Scientist: The target is transcription elongation factor GreAB: MTDRLKQDVDRLIDTDFQDVAALSAQLQTQFGPRQSQEAMVVRVGQGGALAGAALQRIELRSTQDAPSHATLVLDFSAPGPALEDVPWPDALLYPPRPDAAGSSAYWSLQRGQVTVILGLTKDQANLSFITISKQ

The starting antibody Fv, numbered sequentially along each chain, is: VH: QVQLQESGPGLVAPSQSLSITCTVSGFSLTSNVVNWVRQPPGKGLEWLGMIFPDGYTYYNSALKSRLSISKDNSKSQVFLKMNSLHTDDTARYYCARQYRQAMDYWGQGTTLTVSS VL: DIVLTQSPASLSASVGETVTITCRASGNVYKILAWYQQKQGKSPQLLVYYTSYLADGVPSRFSGSGSGTQYSLKINSLQPDDFGSYYCQHFLNVPYTFGGGTKLEIK

Backbone model:
Amino acid sequence: MTDRLKQDVDRLIDTDFQDVAALSAQLQTQFGPRQSQEAMVVRVGQGGALAGAALQRIELRSTQDAPSHATLVLDFSAPGPALEDVPWPDALLYPPRPDAAGSSAYWSLQRGQVTVILGLTKDQANLSFITISKQ
Amino acid sequence: QVQLQESGPGLVAPSQSLSITCTVSGFSLTSNVVNWVRQPPGKGLEWLGMIFPDGYTYYNSALKSRLSISKDNSKSQVFLKMNSLHTDDTARYYCARQYRQAMDYWGQGTTLTVSS
Amino acid sequence: DIVLTQSPASLSASVGETVTITCRASGNVYKILAWYQQKQGKSPQLLVYYTSYLADGVPSRFSGSGSGTQYSLKINSLQPDDFGSYYCQHFLNVPYTFGGGTKLEIK
């Protein structure tokens, strides 16, 4: 089970974020129309799944001038994958900052030019979101 | 190869301040976290604090009012300062690199004795 | 703060025996736990991170396991070089506290 989430994230890392059909198939979602605001383009998927965990919202964000510079935001339905079932031994853990109200822990991974952020719930028991950013 | 080396004053009187320097090589302070740990003679390990690549610091809350951690990325140095020393601060002080969720390389440590 | 309680505090065993050292956390650390070996007069050395991953160069006779609040370090087929103290540490939240240590004495 835990290997499945890592495998599916690795497949997303290897997917061209301009290939919306491939992302839709992998995430089991339907992206809505492009929403443009200034230099940003956003598509929203309602629902979906990643490695059997339900997603409540998916955003695909890019810049108009550099569409390969894109970020995929995956918000899990509560509860997301349990932290102890998601071994990312290569990740750097950022603990909550005590001087920032509402700060939550996250893990950060770098794979080449791709940055993956694994956001944690306040009790750190589960993942709350994943972002995959390609530069 | 990755190395860390601590240097400090050795002997300090109570109520004074401590300054220890950790000099690192084989890795960059702009991409690695460095931790400070101490060990009183014959006792266990106590985590003191750490400094992240962007300069943000975390401290053991029990010591937070007396500790300051800083660094100079260009000199590959991390600094530990501690005010208002007491004899209970007598210990061996280590710096260590954090990699993944562990401290994978440690310095040899430097001994601080707080004595009148 | 999460408190780590190691047991036993000290342990004597013969070369070739198998020993297990435990680390109990006062709250869930979600497998974000490391083990260190410290030989007398030396700096700690990393053995295990994230519960069960061996650090580079650590023999496979060392193994870690656990989940939730209960963690263990197992040493199969003890060697004379295994003499020393062992510490667990968590990396869930600051402070990154250590266990109180286990002294392993080889007969």

Colleague: All structures and binding effects discussed here are computed predictions, not measurements.

Scientist: What does heavy Tyr58Lys do in CDR-H2?

Colleague: It gives a large predicted loss. The tyrosine hydrogen-bonds to the backbone of target Pro95 and rests against Pro95, Arg97 and Pro98. The mutant cannot be placed reliably, so its contacts are unknown, but a flexible, charged lysine probably makes a poor substitute for a ring lying against prolines.

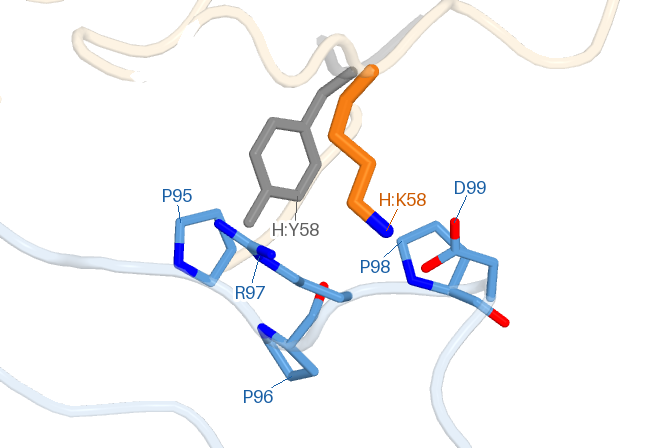
Heavy Tyr58Lys is overlaid on the earlier pose, with the old side chain gray, the new one orange and target Pro95 through Asp99 blue. Throughout, dashed lines are the polar contacts of just the one model drawn; the text counts only contacts that most of the models share.

Scientist: And heavy Tyr56Trp, in the same loop?

Colleague: That is predicted to be tolerated, with no gain. Tyrosine touches target Arg97 and hydrogen-bonds to Asp99. Tryptophan keeps the Arg97 contact and exchanges Asp99 for Pro98, apparently an even trade. The starting design remains the running best.

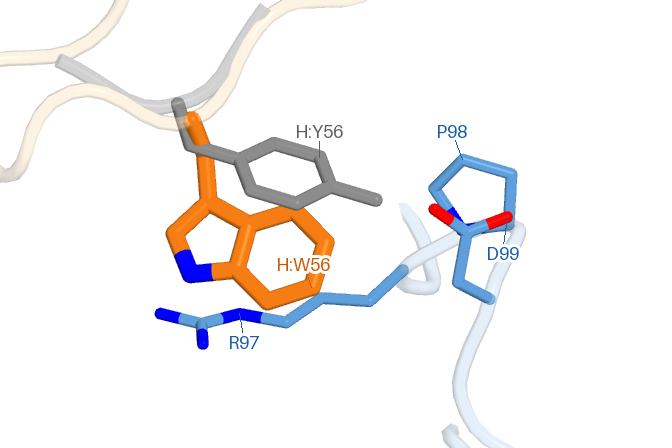
Heavy Tyr56Trp is shown with target Arg97, Pro98 and Asp99.

Scientist: What about light Tyr96Trp in CDR-L3?

Colleague: Predicted binding is about the same, so tyrosine stays. It only grazes target Pro95, whereas the larger tryptophan lies against both Leu93 and Pro95. Losses elsewhere, including the hydrogen bond from light Asn93 to target Gln124, may cancel that extra packing.

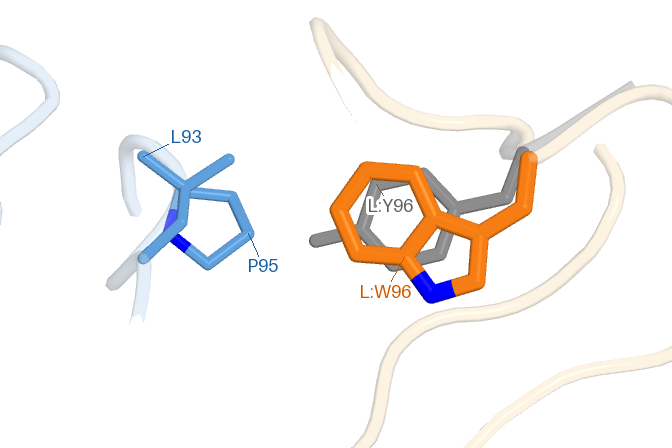
Light Tyr96Trp appears beside target Leu93 and Pro95.

Scientist: How does heavy Phe52Leu fare in CDR-H2?

Colleague: It is predicted to be neutral and is not kept. Phenylalanine contacts target Tyr94 and Pro95, while leucine holds only Tyr94. A smaller hydrophobic side chain seems sufficient here.

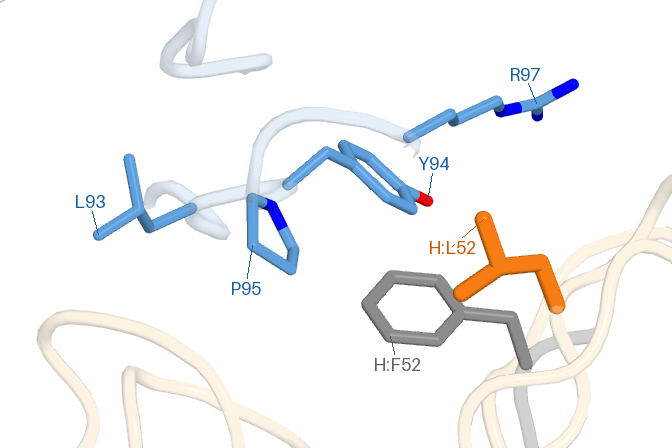
Heavy Phe52Leu is shown with target Leu93, Tyr94, Pro95 and Arg97.

Scientist: And light Tyr30Leu in CDR-L1?

Colleague: This mutant is predicted to bind more tightly and becomes the running best. Tyrosine sits against target Leu83 and Ala125, while leucine meets Gln124 instead. In CDR-H3, heavy Tyr99 gains contact with target Pro89, and heavy Gln101 with target Trp107. The smaller side chain may let the antibody settle differently, spreading the benefit beyond its own position.

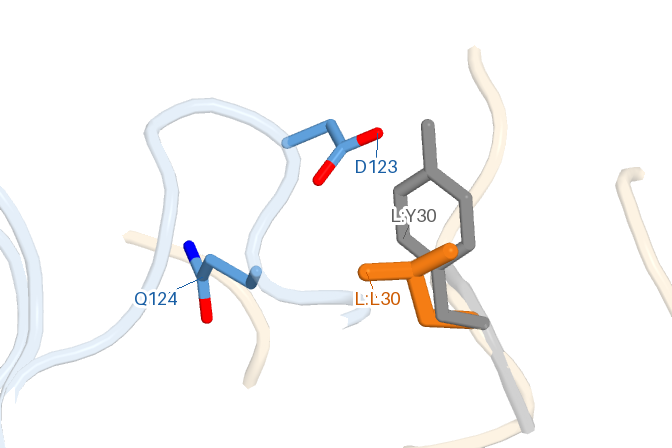
Light Tyr30Leu is shown near target Asp123 and Gln124, with the old binder overlaid on the new pose.

Scientist: With light Leu30 in place, what does heavy Phe52Lys do?

Colleague: It is predicted to be severely damaging, so phenylalanine stays. In the running best, the ring nestles against target Leu92, Leu93 and Tyr94. Lysine retains Tyr94 and hydrogen-bonds to target Tyr106, but the antibody shifts, and heavy Val33 and Pro53 lose target Leu92. Since leucine is tolerated in the starting design, the likely problem is placing a charge against a hydrophobic patch, more than losing the ring.

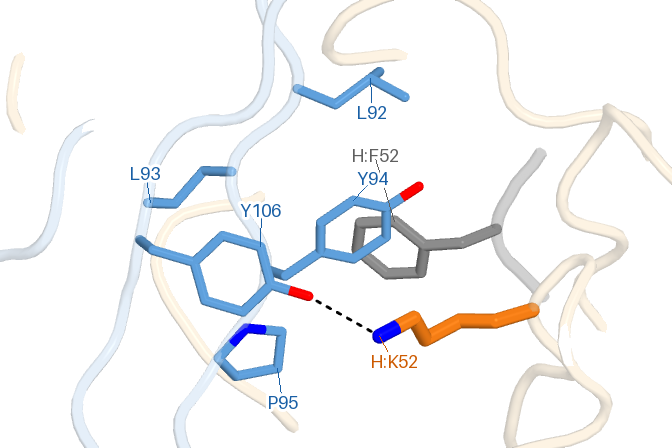
Heavy Phe52Lys appears with target Leu92 through Pro95 and Tyr106.

Scientist: What about heavy Ser31Asn in CDR-H1?

Colleague: There is no real predicted change, and serine stays. Both small polar residues merely brush target Leu92, so the amide seems to have little to engage.

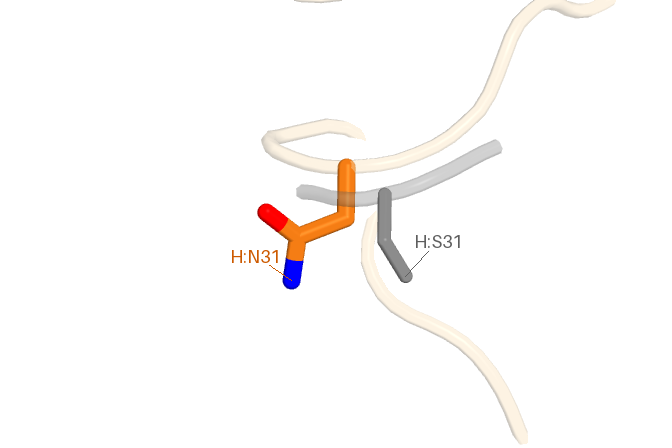
Heavy Ser31Asn is shown with no target residue near enough to draw.

Scientist: Back in CDR-L3, how does light Tyr96His do?

Colleague: It is predicted to be tolerated, without displacing the running best. Histidine, like tyrosine, makes only glancing contact with target Pro95. Together with the tryptophan mutant, this suggests that ring size matters little here.

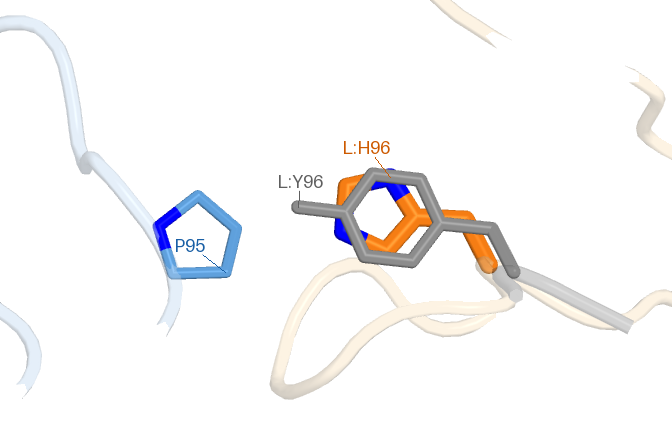
Light Tyr96His is shown beside target Pro95.

Scientist: And heavy Ser31Tyr?

Colleague: Predicted binding holds level, so serine again stays. Even this much larger side chain only skims target Leu92, as serine does. The position probably lies too near the edge of the interface for either replacement to matter.

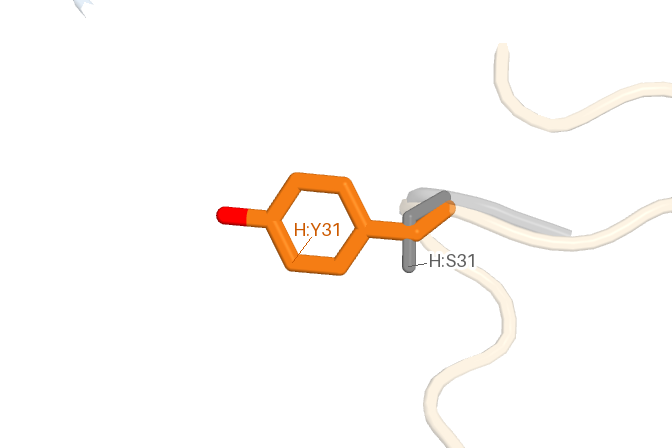
Heavy Ser31Tyr appears with no target residue in drawing range.

Scientist: What happens with heavy Tyr58Val?

Colleague: The mutant is predicted to bind far more weakly and is dropped. Valine makes no lasting target contact, giving up the hydrogen bond to the Pro95 backbone and the packing along Pro95, Arg97 and Pro98. Heavy Met50 also loses target Pro95. With both lysine and valine damaging, the site appears to need tyrosine's reach, ring or hydroxyl, though these mutants do not separate those features.

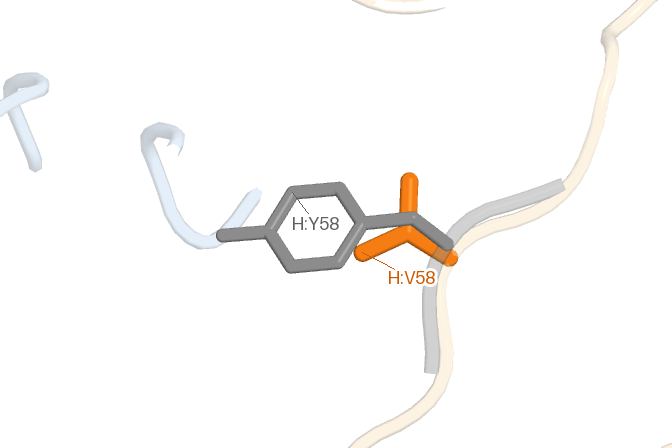
Heavy Tyr58Val is shown with the old binder overlaid on the new pose.

Scientist: How about heavy Gln101Arg in CDR-H3?

Colleague: That brings a predicted gain, and it joins light Leu30 in the running best. Glutamine lies against target Leu93 and Trp107. Arginine gives up Trp107, keeps Leu93 and hydrogen-bonds to target Gln124, plausibly because its long stem can pack while its tip reaches a polar partner. Neighboring heavy Arg100 gains hydrogen bonds to the backbone of target Val86 and Trp88, and the backbone of light Leu92 gains one to target Gln124. The benefit may come from this whole network.

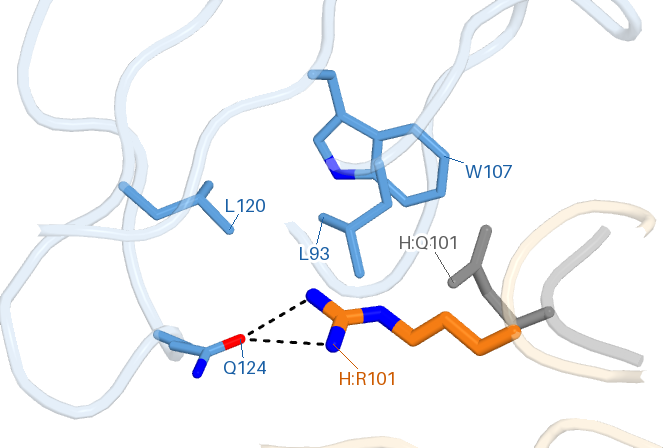
Heavy Gln101Arg is shown with target Leu93, Trp107, Leu120 and Gln124.

Scientist: On that background, what does light Ile32Val do in CDR-L1?

Colleague: It is predicted to make little difference and is not carried forward. Neither residue holds a steady contact with the target in this background, so trimming one carbon presumably costs the interface little.

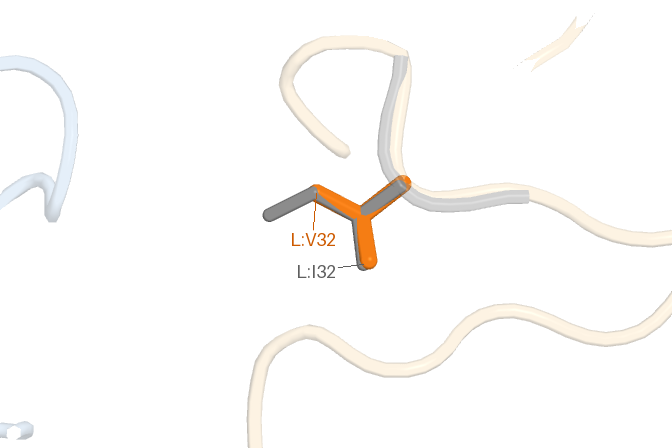
Light Ile32Val appears with no target residue close enough to include.

Scientist: And heavy Tyr99Thr in CDR-H3?

Colleague: Neither a gain nor a loss is predicted, so tyrosine stays. Its ring now scarcely reaches target Pro89, and threonine has no stable contact. Heavy Arg100 picks up target Pro89 while heavy Val33 loses target Leu92, changes that may balance.

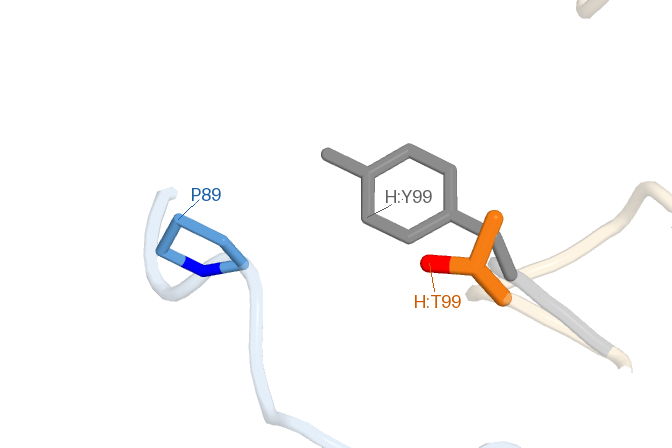
Heavy Tyr99Thr is shown near target Pro89.

Scientist: What does heavy Tyr56Leu do?

Colleague: It is predicted to be tolerated, leaving the running best unchanged. In this background, tyrosine both touches and hydrogen-bonds to target Arg97, while leucine rests against target Tyr94 and Arg97. The backbone of heavy Thr57 gains a hydrogen bond to target Arg97, and heavy Asp54 loses one to target Tyr94. As with tryptophan, another bulky side chain seems to find comparable contacts.

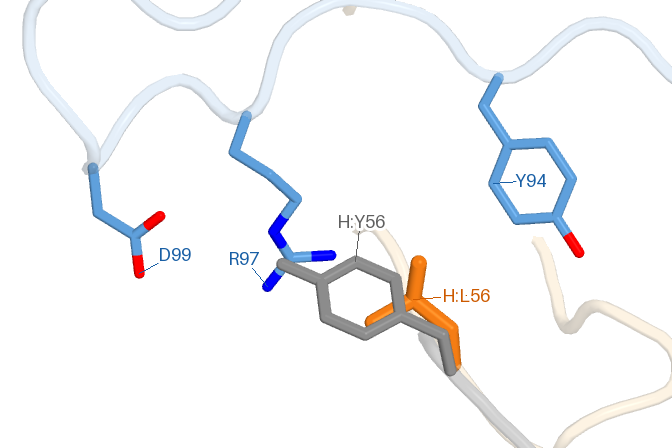
Heavy Tyr56Leu appears with target Tyr94, Arg97 and Asp99.

Scientist: Which design is best overall?

Colleague: The one carrying light Tyr30Leu and heavy Gln101Arg, with a large predicted gain over the start and a confidently modelled interface: VH: QVQLQESGPGLVAPSQSLSITCTVSGFSLTSNVVNWVRQPPGKGLEWLGMIFPDGYTYYNSALKSRLSISKDNSKSQVFLKMNSLHTDDTARYYCARQYRRAMDYWGQGTTLTVSS VL: DIVLTQSPASLSASVGETVTITCRASGNVLKILAWYQQKQGKSPQLLVYYTSYLADGVPSRFSGSGSGTQYSLKINSLQPDDFGSYYCQHFLNVPYTFGGGTKLEIK

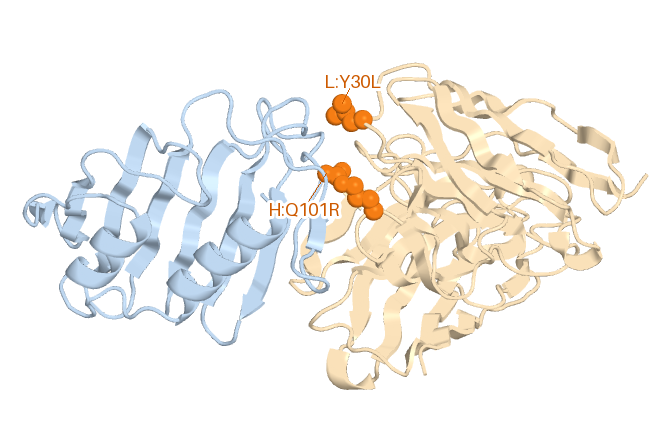
The whole final complex shows the target in pale blue and the binder in pale orange, with light Leu30 and heavy Arg101 as orange spheres.

Scientist: So what does this target want from a binder?

Colleague: The predictions favor a largely hydrophobic CDR-H2 face against the target's Leu92 to Tyr94 strand and the proline-rich loop after it. That means tyrosine at heavy 58, bonding to the backbone of target Pro95, and a hydrophobic residue such as phenylalanine or leucine at heavy 52.

In CDR-H3, they favor long hydrogen-bond donors. Heavy Arg101 reaches target Gln124, which light Leu92 and Asn93 also engage. Heavy Arg100, though never mutated, forms a modelled salt bridge with target Asp85 alongside its bonds to the target backbone. At light 30, leucine is preferred to tyrosine and ends up against target Asp123.

Heavy 31, 56 and 99 and light 32 and 96 accept the replacements tried, without predicted benefit. The changes to avoid are lysine at heavy 52 and swapping heavy Tyr58 for a short or positively charged side chain.